Substitutions in a nanobody against CutA

The target was the divalent-cation tolerance protein CutA from Thermococcus sp.

Target sequence: MEMILVYTTFPDMETARRIVGELVKKRIIACANLREHDALYIENGDVVEREEIGALIKTEVGKWKELKEEIRRMHPYKTPLLMRIDVDRVNHEYIEWMEKVLG

Starting nanobody, numbered sequentially along the chain: QVQLQESGGGLVQAGGSLRLSCAASGSLDYIYRMGWYRQAPGKQRELVAAIYLEGATEYANSVKGRFTISRDNAANTVYLQMNSLKPEDTAVYYCNVIISVAPPRLGSYWGQGTQVTVSS

Co-folded model of the target and the binder:
């Protein structure tokens, strides 16, 4: 198993829990960490702040295609961030757990 | 930039049925969620039903089994089939759509409302 991290964001916790919960139920992801953060960006020429939820998703490389498809299908943003980070090293016990939950 | 046109409200006897429609027009690139809310005199506006782009639905407990929400993505239209209507369903019904405007921004748009009156 080759572990990957995938980062995406959601407009609020309710949305994040609904979508991430479905991904866990479908065994597309092993788990995800959901955290509040402020997004700063330009809107109408000004820097604005908006609360968002960051989702750090833990899965394996074989799930990447299905994860992309499900996010495209369910995500409230038309063009959501879906950033994949390949994991160089991870403790063996965690990989064993991930193999168990991903089936 | 988004206009919503509601239709299908009116007066109906208890036990009757109505079908609400809401057609969205304008700058509609990605409609994530469409739904119906209602507000009776002196009450807070409440969610009645919502439908997501992928087809998932939500219903208020008070309407489960009686109301059915559906959407026609090609026509940018949401429907609410209301069966077994009760006087308690009397309210102004509002259409709502949530669209992706630009990442990370969403837009929330509301219709003007359509009156539903259920007589005893």
């Amino acid at each position: 198993m080759e572990m990957i991290l995938v980062y995406t964001t959601f407009p609020d916790m309710e949305t994040a829990r609904r979508i991430v919960g479905e991904l866990v139920k479908k065994r597309i992801i092993a788990c995800a960490n959901l955290r509040e953060h402020d997004a700063l960006y330009i809107e109408n020429g000004d820097v604005v702040e908006r609360e968002e939820i960051g989702a750090l998703i833990k899965t394996e490389v074989g799930k990447w295609k299905e994860l992309k498809e499900e996010i495209r299908r369910m995500h409230p943003y038309k063009t959501p961030l879906l950033m994949r980070i390949d994991v160089d090293r991870v403790n063996h016990e965690y990989i064993e757990w991930m193999e168990k939950v991903l089936g | 930039q988004v206009q919503l046109q509601e239709s299908g409200g009116g007066l109906v006897q208890a036990g009757g049925s109505l079908r609400l429609s809401c057609a969205a027009s304008g700058s509609l690139d990605y409609i994530y969620r469409m739904g119906w809310y209602r507000q009776a005199p002196g009450k807070q506006r409440e969610l009645v039903a919502a439908i997501y782009l992928e087809g998932a639905t939500e219903y208020a407990n008070s309407v489960k089994g009686r109301f059915t929400i559906s959407r026609d993505n090609a026509a940018n239209t949401v429907y609410l089939q209301m069966n077994s209507l009760k006087p308690e369903d009397t309210a102004v019904y509002y259409c709502n759509v949530i669209i992706s405007v630009a990442p990370p921004r969403l837009g929330s748009y509301w219709g003007q409302g359509t009156q539903v009156t259920v007589s005893s």

All structures and binding effects described here were predicted by computation, and none was measured.

Trial 1. Following Y52F and L53I in CDR2, the binder was predicted to bind the target more strongly than the starting design. F52 lay against the target's helical R18 as the tyrosine had, suggesting that the hydroxyl was dispensable. I53 grazed target R73, whereas the leucine had made no lasting contact. These small differences did not clearly explain the gain. Both substitutions were carried into the running best.

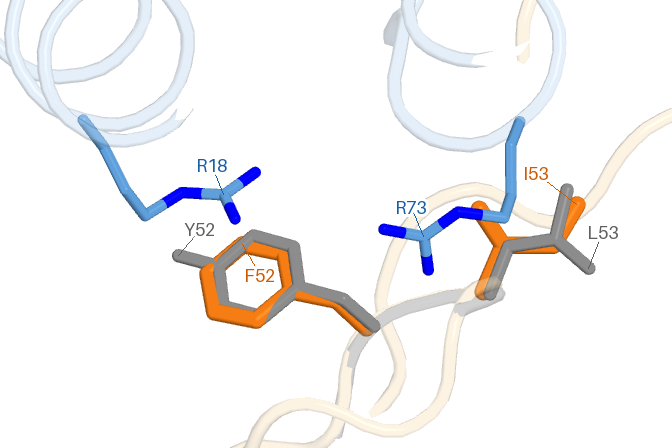
Y52F and L53I beside target R18 and R73, with old side chains in gray, new ones in orange and target residues in blue. Each close-up shows one of several predicted models, with close polar atoms joined by dashes; the description keeps to bonds found in a majority of the models.

Trial 2. The computed verdict on Y30I in CDR1 and S100W in CDR3 was greatly reduced binding. Y30 had hydrogen-bonded to the backbone of target H75 and rested along P76, Y77 and K78, while S100 had bonded to the K78 backbone. The variant could not be placed reliably on the target. Both substitutions removed a hydroxyl facing the same loop, but their effects could not be separated. Neither was kept.

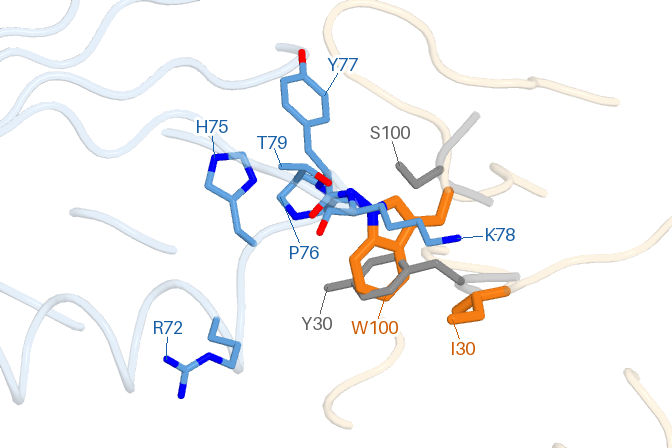
S100W and Y30I near target R72 and the H75 to T79 stretch.

Trial 3. The variant with A56L in CDR2 and P103L in CDR3 was assessed, and its predicted binding was weaker than that of the running best. L56 made fuller contact with target R18, and L103 added T79 to the proline's contact with Y77, but binder P104 lost target R50. The extra nonpolar contact may not have offset a disturbance of CDR3. The pair was dropped.

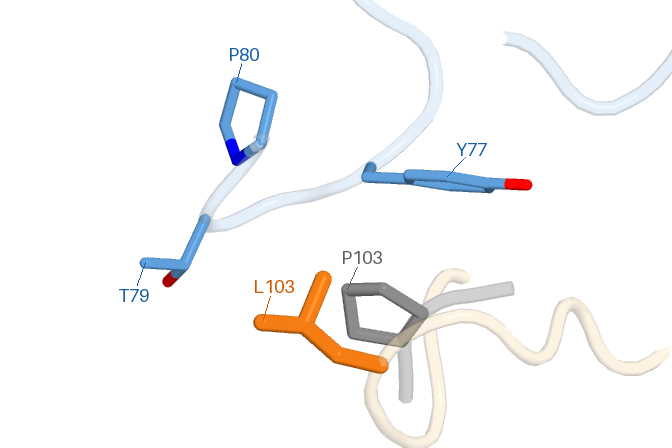
P103L beside target Y77, T79 and P80.

Trial 4. Following P104R in CDR3, the binder was expected to bind the target more tightly. The proline had touched target Y41, R50, E52 and Y77, with a backbone hydrogen bond to Y77. The arginine retained Y41 and formed a salt bridge with E52, an acidic strand residue. That charge pairing plausibly outweighed the lost contacts, which also included binder P103 against target Y77 and binder R105 against target E43. P104R joined the running best.

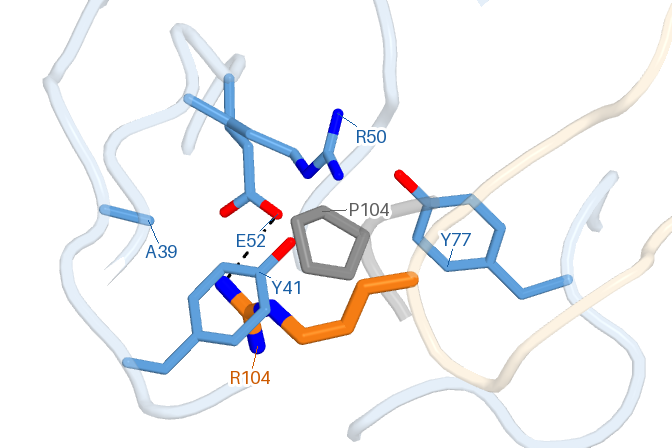
P104R among target A39, Y41, R50, E52 and Y77.

Trial 5. Bearing Y32W in CDR1 and L106Y in CDR3, the binder was modelled as binding much less strongly. W32 gained target T15 and a hydrogen bond to the M74 backbone, but lacked the tyrosine's bond to R18. Y106 kept target P11 while losing the leucine's contacts with P76 and Y77. Either larger ring may have fitted poorly around P76, and both were discarded.

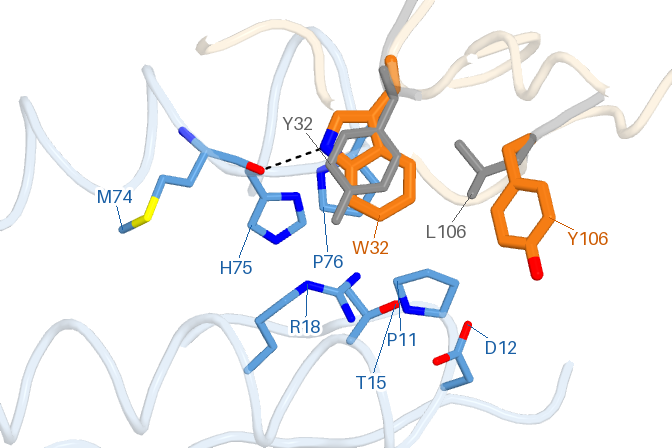
Y32W and L106Y with target P11, T15, R18 and M74 to P76.

Trial 6. Following Y32M, F52Y and R104L, the binder was predicted to bind far more weakly. No dependable binding arrangement emerged. Methionine could not reproduce the Y32 hydroxyl's bond to target R18, and leucine could not form a salt bridge with target E52. These were likelier causes than F52Y, which restored the starting residue, although none was isolated. The running best stood.

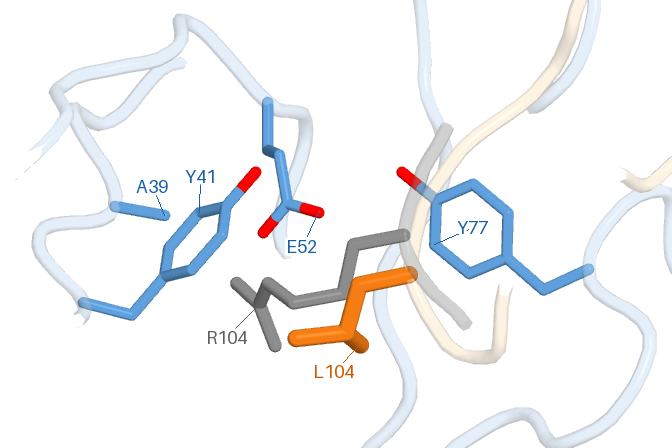
R104L near target A39, Y41, E52 and Y77.

Trial 7. The computed verdict on L28I, S100L and P103S was essentially unchanged binding. Binder position 28 made no persistent contact with either residue. L100 traded the serine's hydrogen bond for nonpolar contact with target Y77 and K78, and S103 only brushed Y41 and Y77. Binder R104 settled against target Y77 as binder Y30 and L106 left it. Gains and losses appeared to cancel, and the set was not adopted.

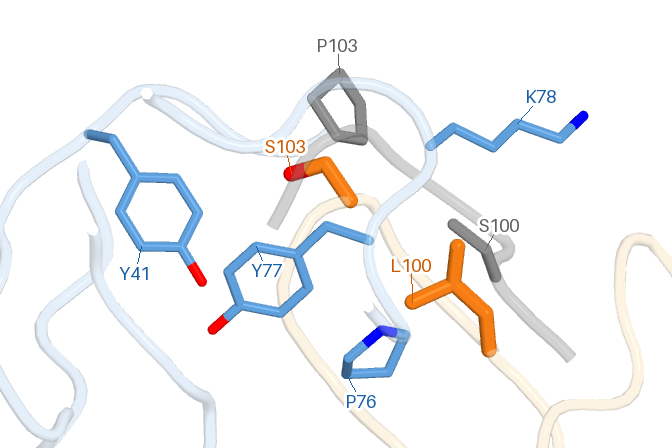
S100L and P103S beside target Y41, P76, Y77 and K78.

Trial 8. The R105K variant, altered in CDR3, had predicted binding on par with that of the running best. The arginine had formed a salt bridge with target E43 while sitting close to the like-charged R50. The lysine only skimmed E43, R50 and Y77. A steady bridge therefore seemed unnecessary, perhaps because repulsion from R50 had offset some of its benefit. R105 was retained.

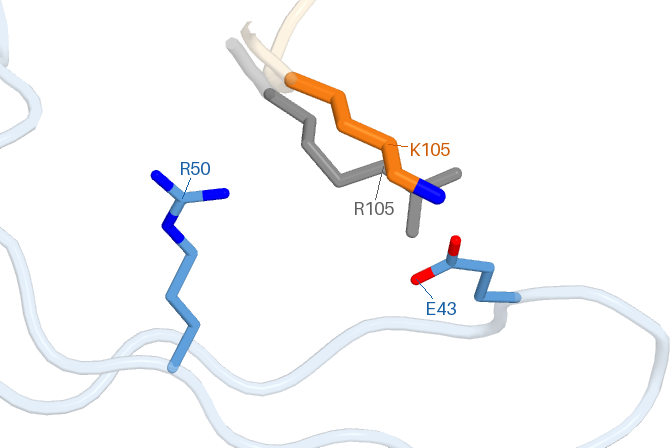
R105K near target E43 and R50.

Trial 9. Following S100G, the binder was expected to bind less tightly. Glycine lost the hydrogen bond to the target's K78 backbone and, unlike the leucine in trial 7, supplied no contact in its place. The position seemed to need a side chain that engaged this loop, though added flexibility could also have contributed. The substitution was dropped.

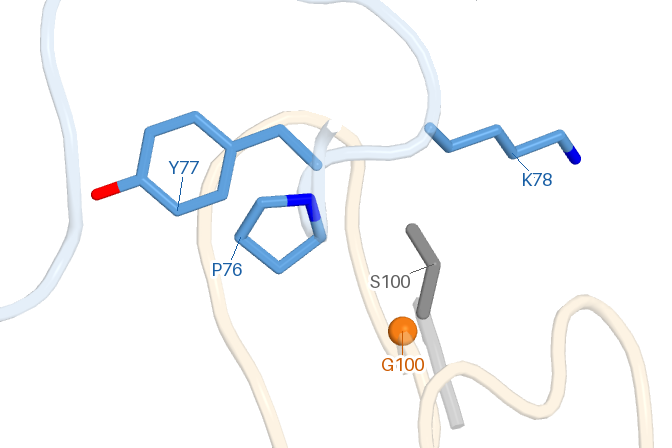
S100G beside target P76, Y77 and K78.

Trial 10. Bearing F52R, the binder was modelled as binding less strongly. The arginine still lay against target R18, but it brought a positive charge next to another. Repulsion was the likely cost, since the neutral phenyl ring could cover R18 without that penalty. F52 stayed.

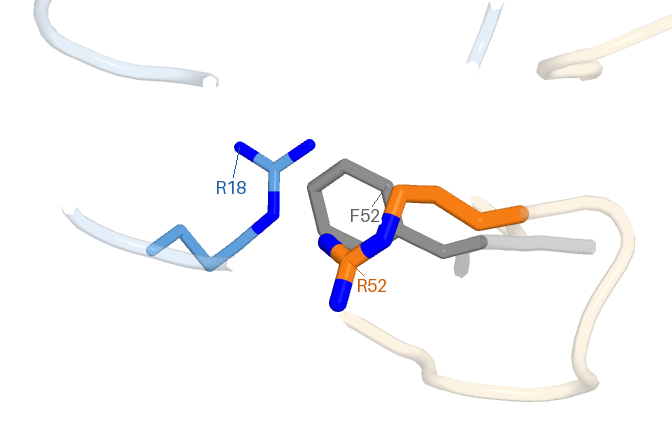
F52R beside target R18.

Trial 11. Following D29G in CDR1 and F52W, the binder was predicted to bind more weakly. W52 preserved the contact with target R18, but G29 gave up the salt bridge to target K78. Binder Y30 also lost target Y77 and K78, and binder S100 lost its hydrogen bond. The pattern suggested a loosened hold on the K78 loop, although a cost from tryptophan could not be excluded. Neither was kept.

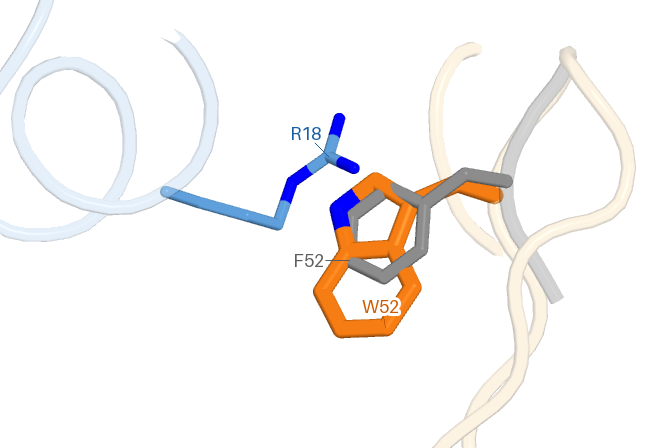
F52W beside target R18.

Trial 12. The computed verdict on R105G was reduced binding. The salt bridge to target E43 disappeared and the glycine scarcely reached Y77, although binder R104 gained contact there. Since lysine had been tolerated without a steady bridge, the loss probably reflected the missing side chain, its positive charge or a more mobile CDR3. The running best was unchanged.

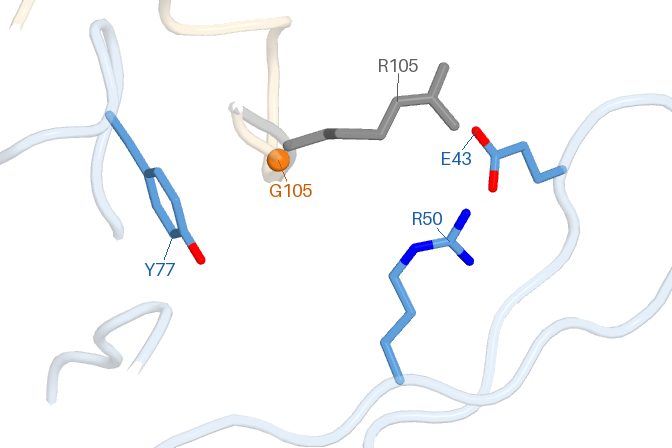
R105G with target E43, R50 and Y77.

Trial 13. The R104W variant was assessed, and its predicted binding was weaker than that of the running best. Tryptophan lay against target Y41 and Y77 but could not pair with the charge of target E52. As with proline, contact with the two tyrosines apparently fell short of what the arginine offered. R104 was retained.

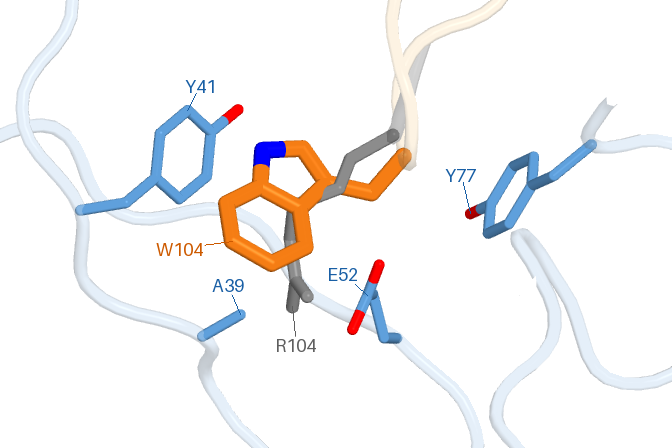
R104W among target A39, Y41, E52 and Y77.

Trial 14. Following P103V, R104Y and L106I, the binder was expected to bind about as tightly as the running best. Y104 lost the salt bridge to target E52 but kept Y41 and made a backbone hydrogen bond to Y77. V103 remained peripheral, I106 preserved contact with target P11, P76 and Y77, and binder R105 came to rest against target R50. The bridge thus appeared replaceable in this combination, though the compensating substitution was not identified. The set was not carried forward.

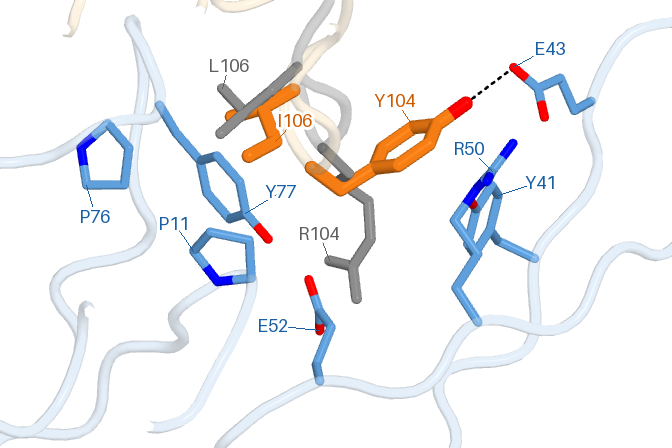
R104Y and L106I with target P11, Y41, E43, R50, E52, P76 and Y77.

Trial 15. Bearing F52D, S100W and R105Y, the binder was modelled as binding much less strongly. Its position on the target was too uncertain to read new contacts. The substitutions removed the ring against target R18, the hydroxyl bonded to K78 and the charge paired with E43. S100W had also featured in trial 2, raising an unconfirmed suspicion that it was too bulky. All were discarded.

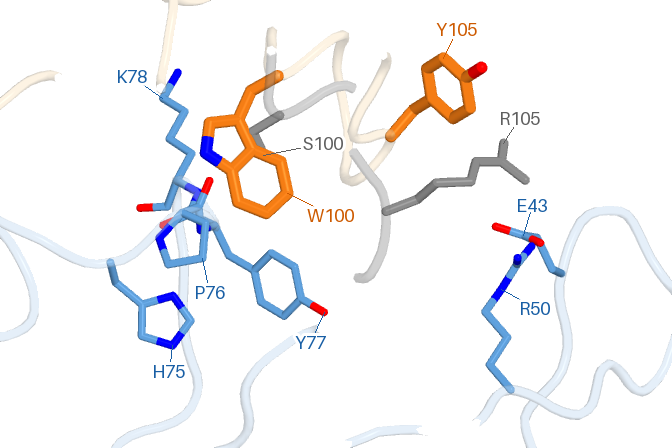
R105Y and S100W near target E43, R50 and H75 to K78, with the variant overlaid on the earlier design's pose.

Trial 16. Following Y30R, S100L and P103S, the binder was predicted to bind more strongly. R30 extended the tyrosine's hydrogen bonding from the H75 backbone to that of target R72, P76 and Y77, and still touched K78. Arginine's guanidinium group suits backbone carbonyls exposed where a helix gives way to a loop. L100 rested on target Y77 and K78, S103 stayed marginal, and binder R104 gained a backbone hydrogen bond to target Y77 as binder L106 lost that residue. Because S100L and P103S had been neutral alongside L28I in trial 7, Y30R was the likeliest source of the gain. All three entered the running best.

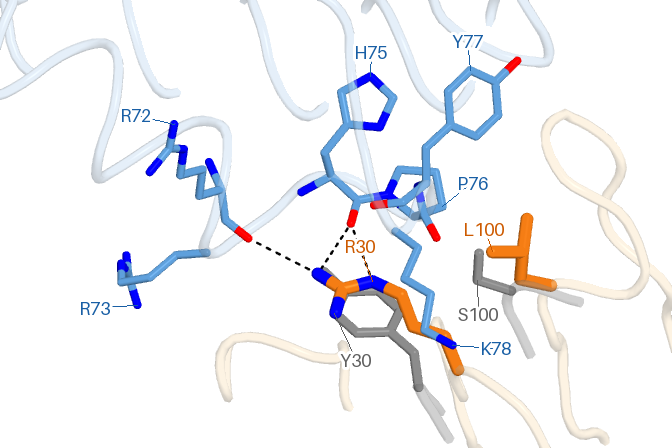
Y30R and S100L beside target R72, R73 and H75 to K78.

Trial 17. The computed verdict on E54L in CDR2 and L106H was sharply reduced binding. E54 had formed a salt bridge with target R18 and lain against R73 and M74, while L106 had covered P11 and P76. The modelling found no convincing placement for the variant. Removing an acid from a basic patch and putting a polar ring against prolines were both plausible causes. Neither was kept.

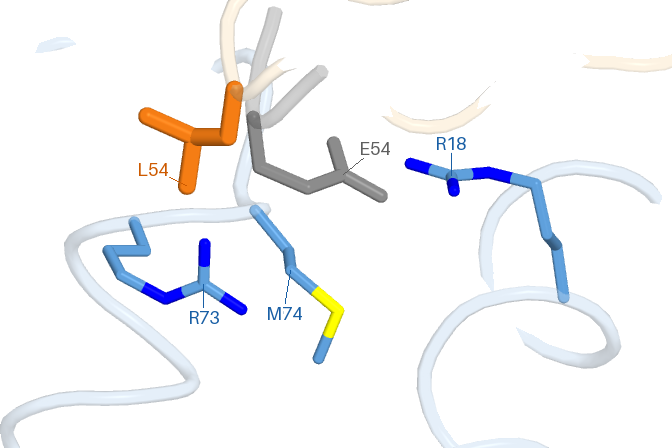
E54L near target R18, R73 and M74, with the variant overlaid on the earlier design's pose.

Trial 18. The variant with V101S, A102G and G107T in CDR3 had predicted binding comparable to that of the running best. S101 and G102 only grazed target E43, and position 107 still made no stable contact. Binder R30 lost its bond to target R72 but gained side-chain contact with Y77, while binder R104 lost its backbone hydrogen bond and binder L106 lost target P76. These shifts had no evident net effect, and the set was not adopted.

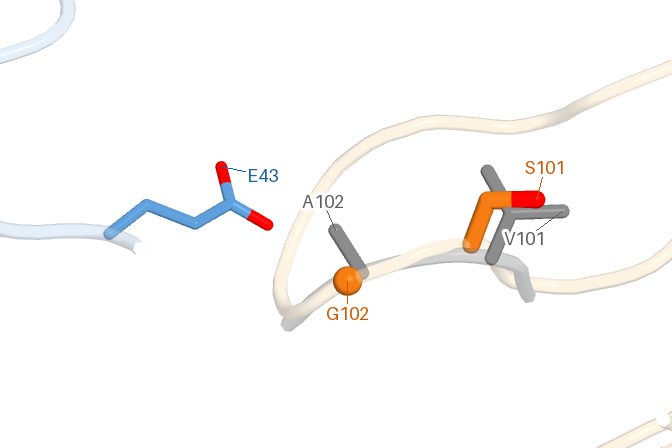
A102G and V101S near target E43.

The overall best design came from trial 16. It carried Y30R, Y52F, L53I, S100L, P103S and P104R, had a confidently modelled interface, and was predicted to bind far more strongly than the starting design.

Final sequence: QVQLQESGGGLVQAGGSLRLSCAASGSLDRIYRMGWYRQAPGKQRELVAAIFIEGATEYANSVKGRFTISRDNAANTVYLQMNSLKPEDTAVYYCNVIILVASRRLGSYWGQGTQVTVSS

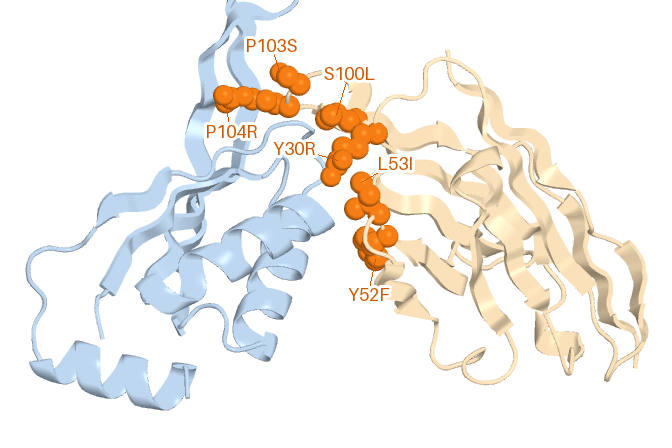
The final complex, with the target in pale blue, the binder in pale orange and the side chains that differ from the start as orange spheres.

Against the target's H75 to K78 loop, the predictions favored arginine at binder position 30 to bond with the backbone, aspartate at 29 to pair with K78, and leucine or serine at 100. Around target R18, the favored design had a hydrogen-bonding tyrosine at binder position 32, a neutral phenyl ring at 52 and an acid at 54, with I53 against target M74. Over the target's acidic strands, the predictions favored arginine at binder position 104 for E52 and arginine or lysine at 105 near E43. Target P11 and P76 appeared to suit leucine or isoleucine at binder position 106. Several of these preferences rested only on combined substitutions.

The clearest things to avoid, on the predictions, were a positive charge at binder position 52, glycine at 100 or 105, and tryptophan at 104. Variants with tryptophan at 100, a ring at 106, or replacements for Y32 or E54 were all predicted to bind far more weakly, although each carried other substitutions that may have shared the cost.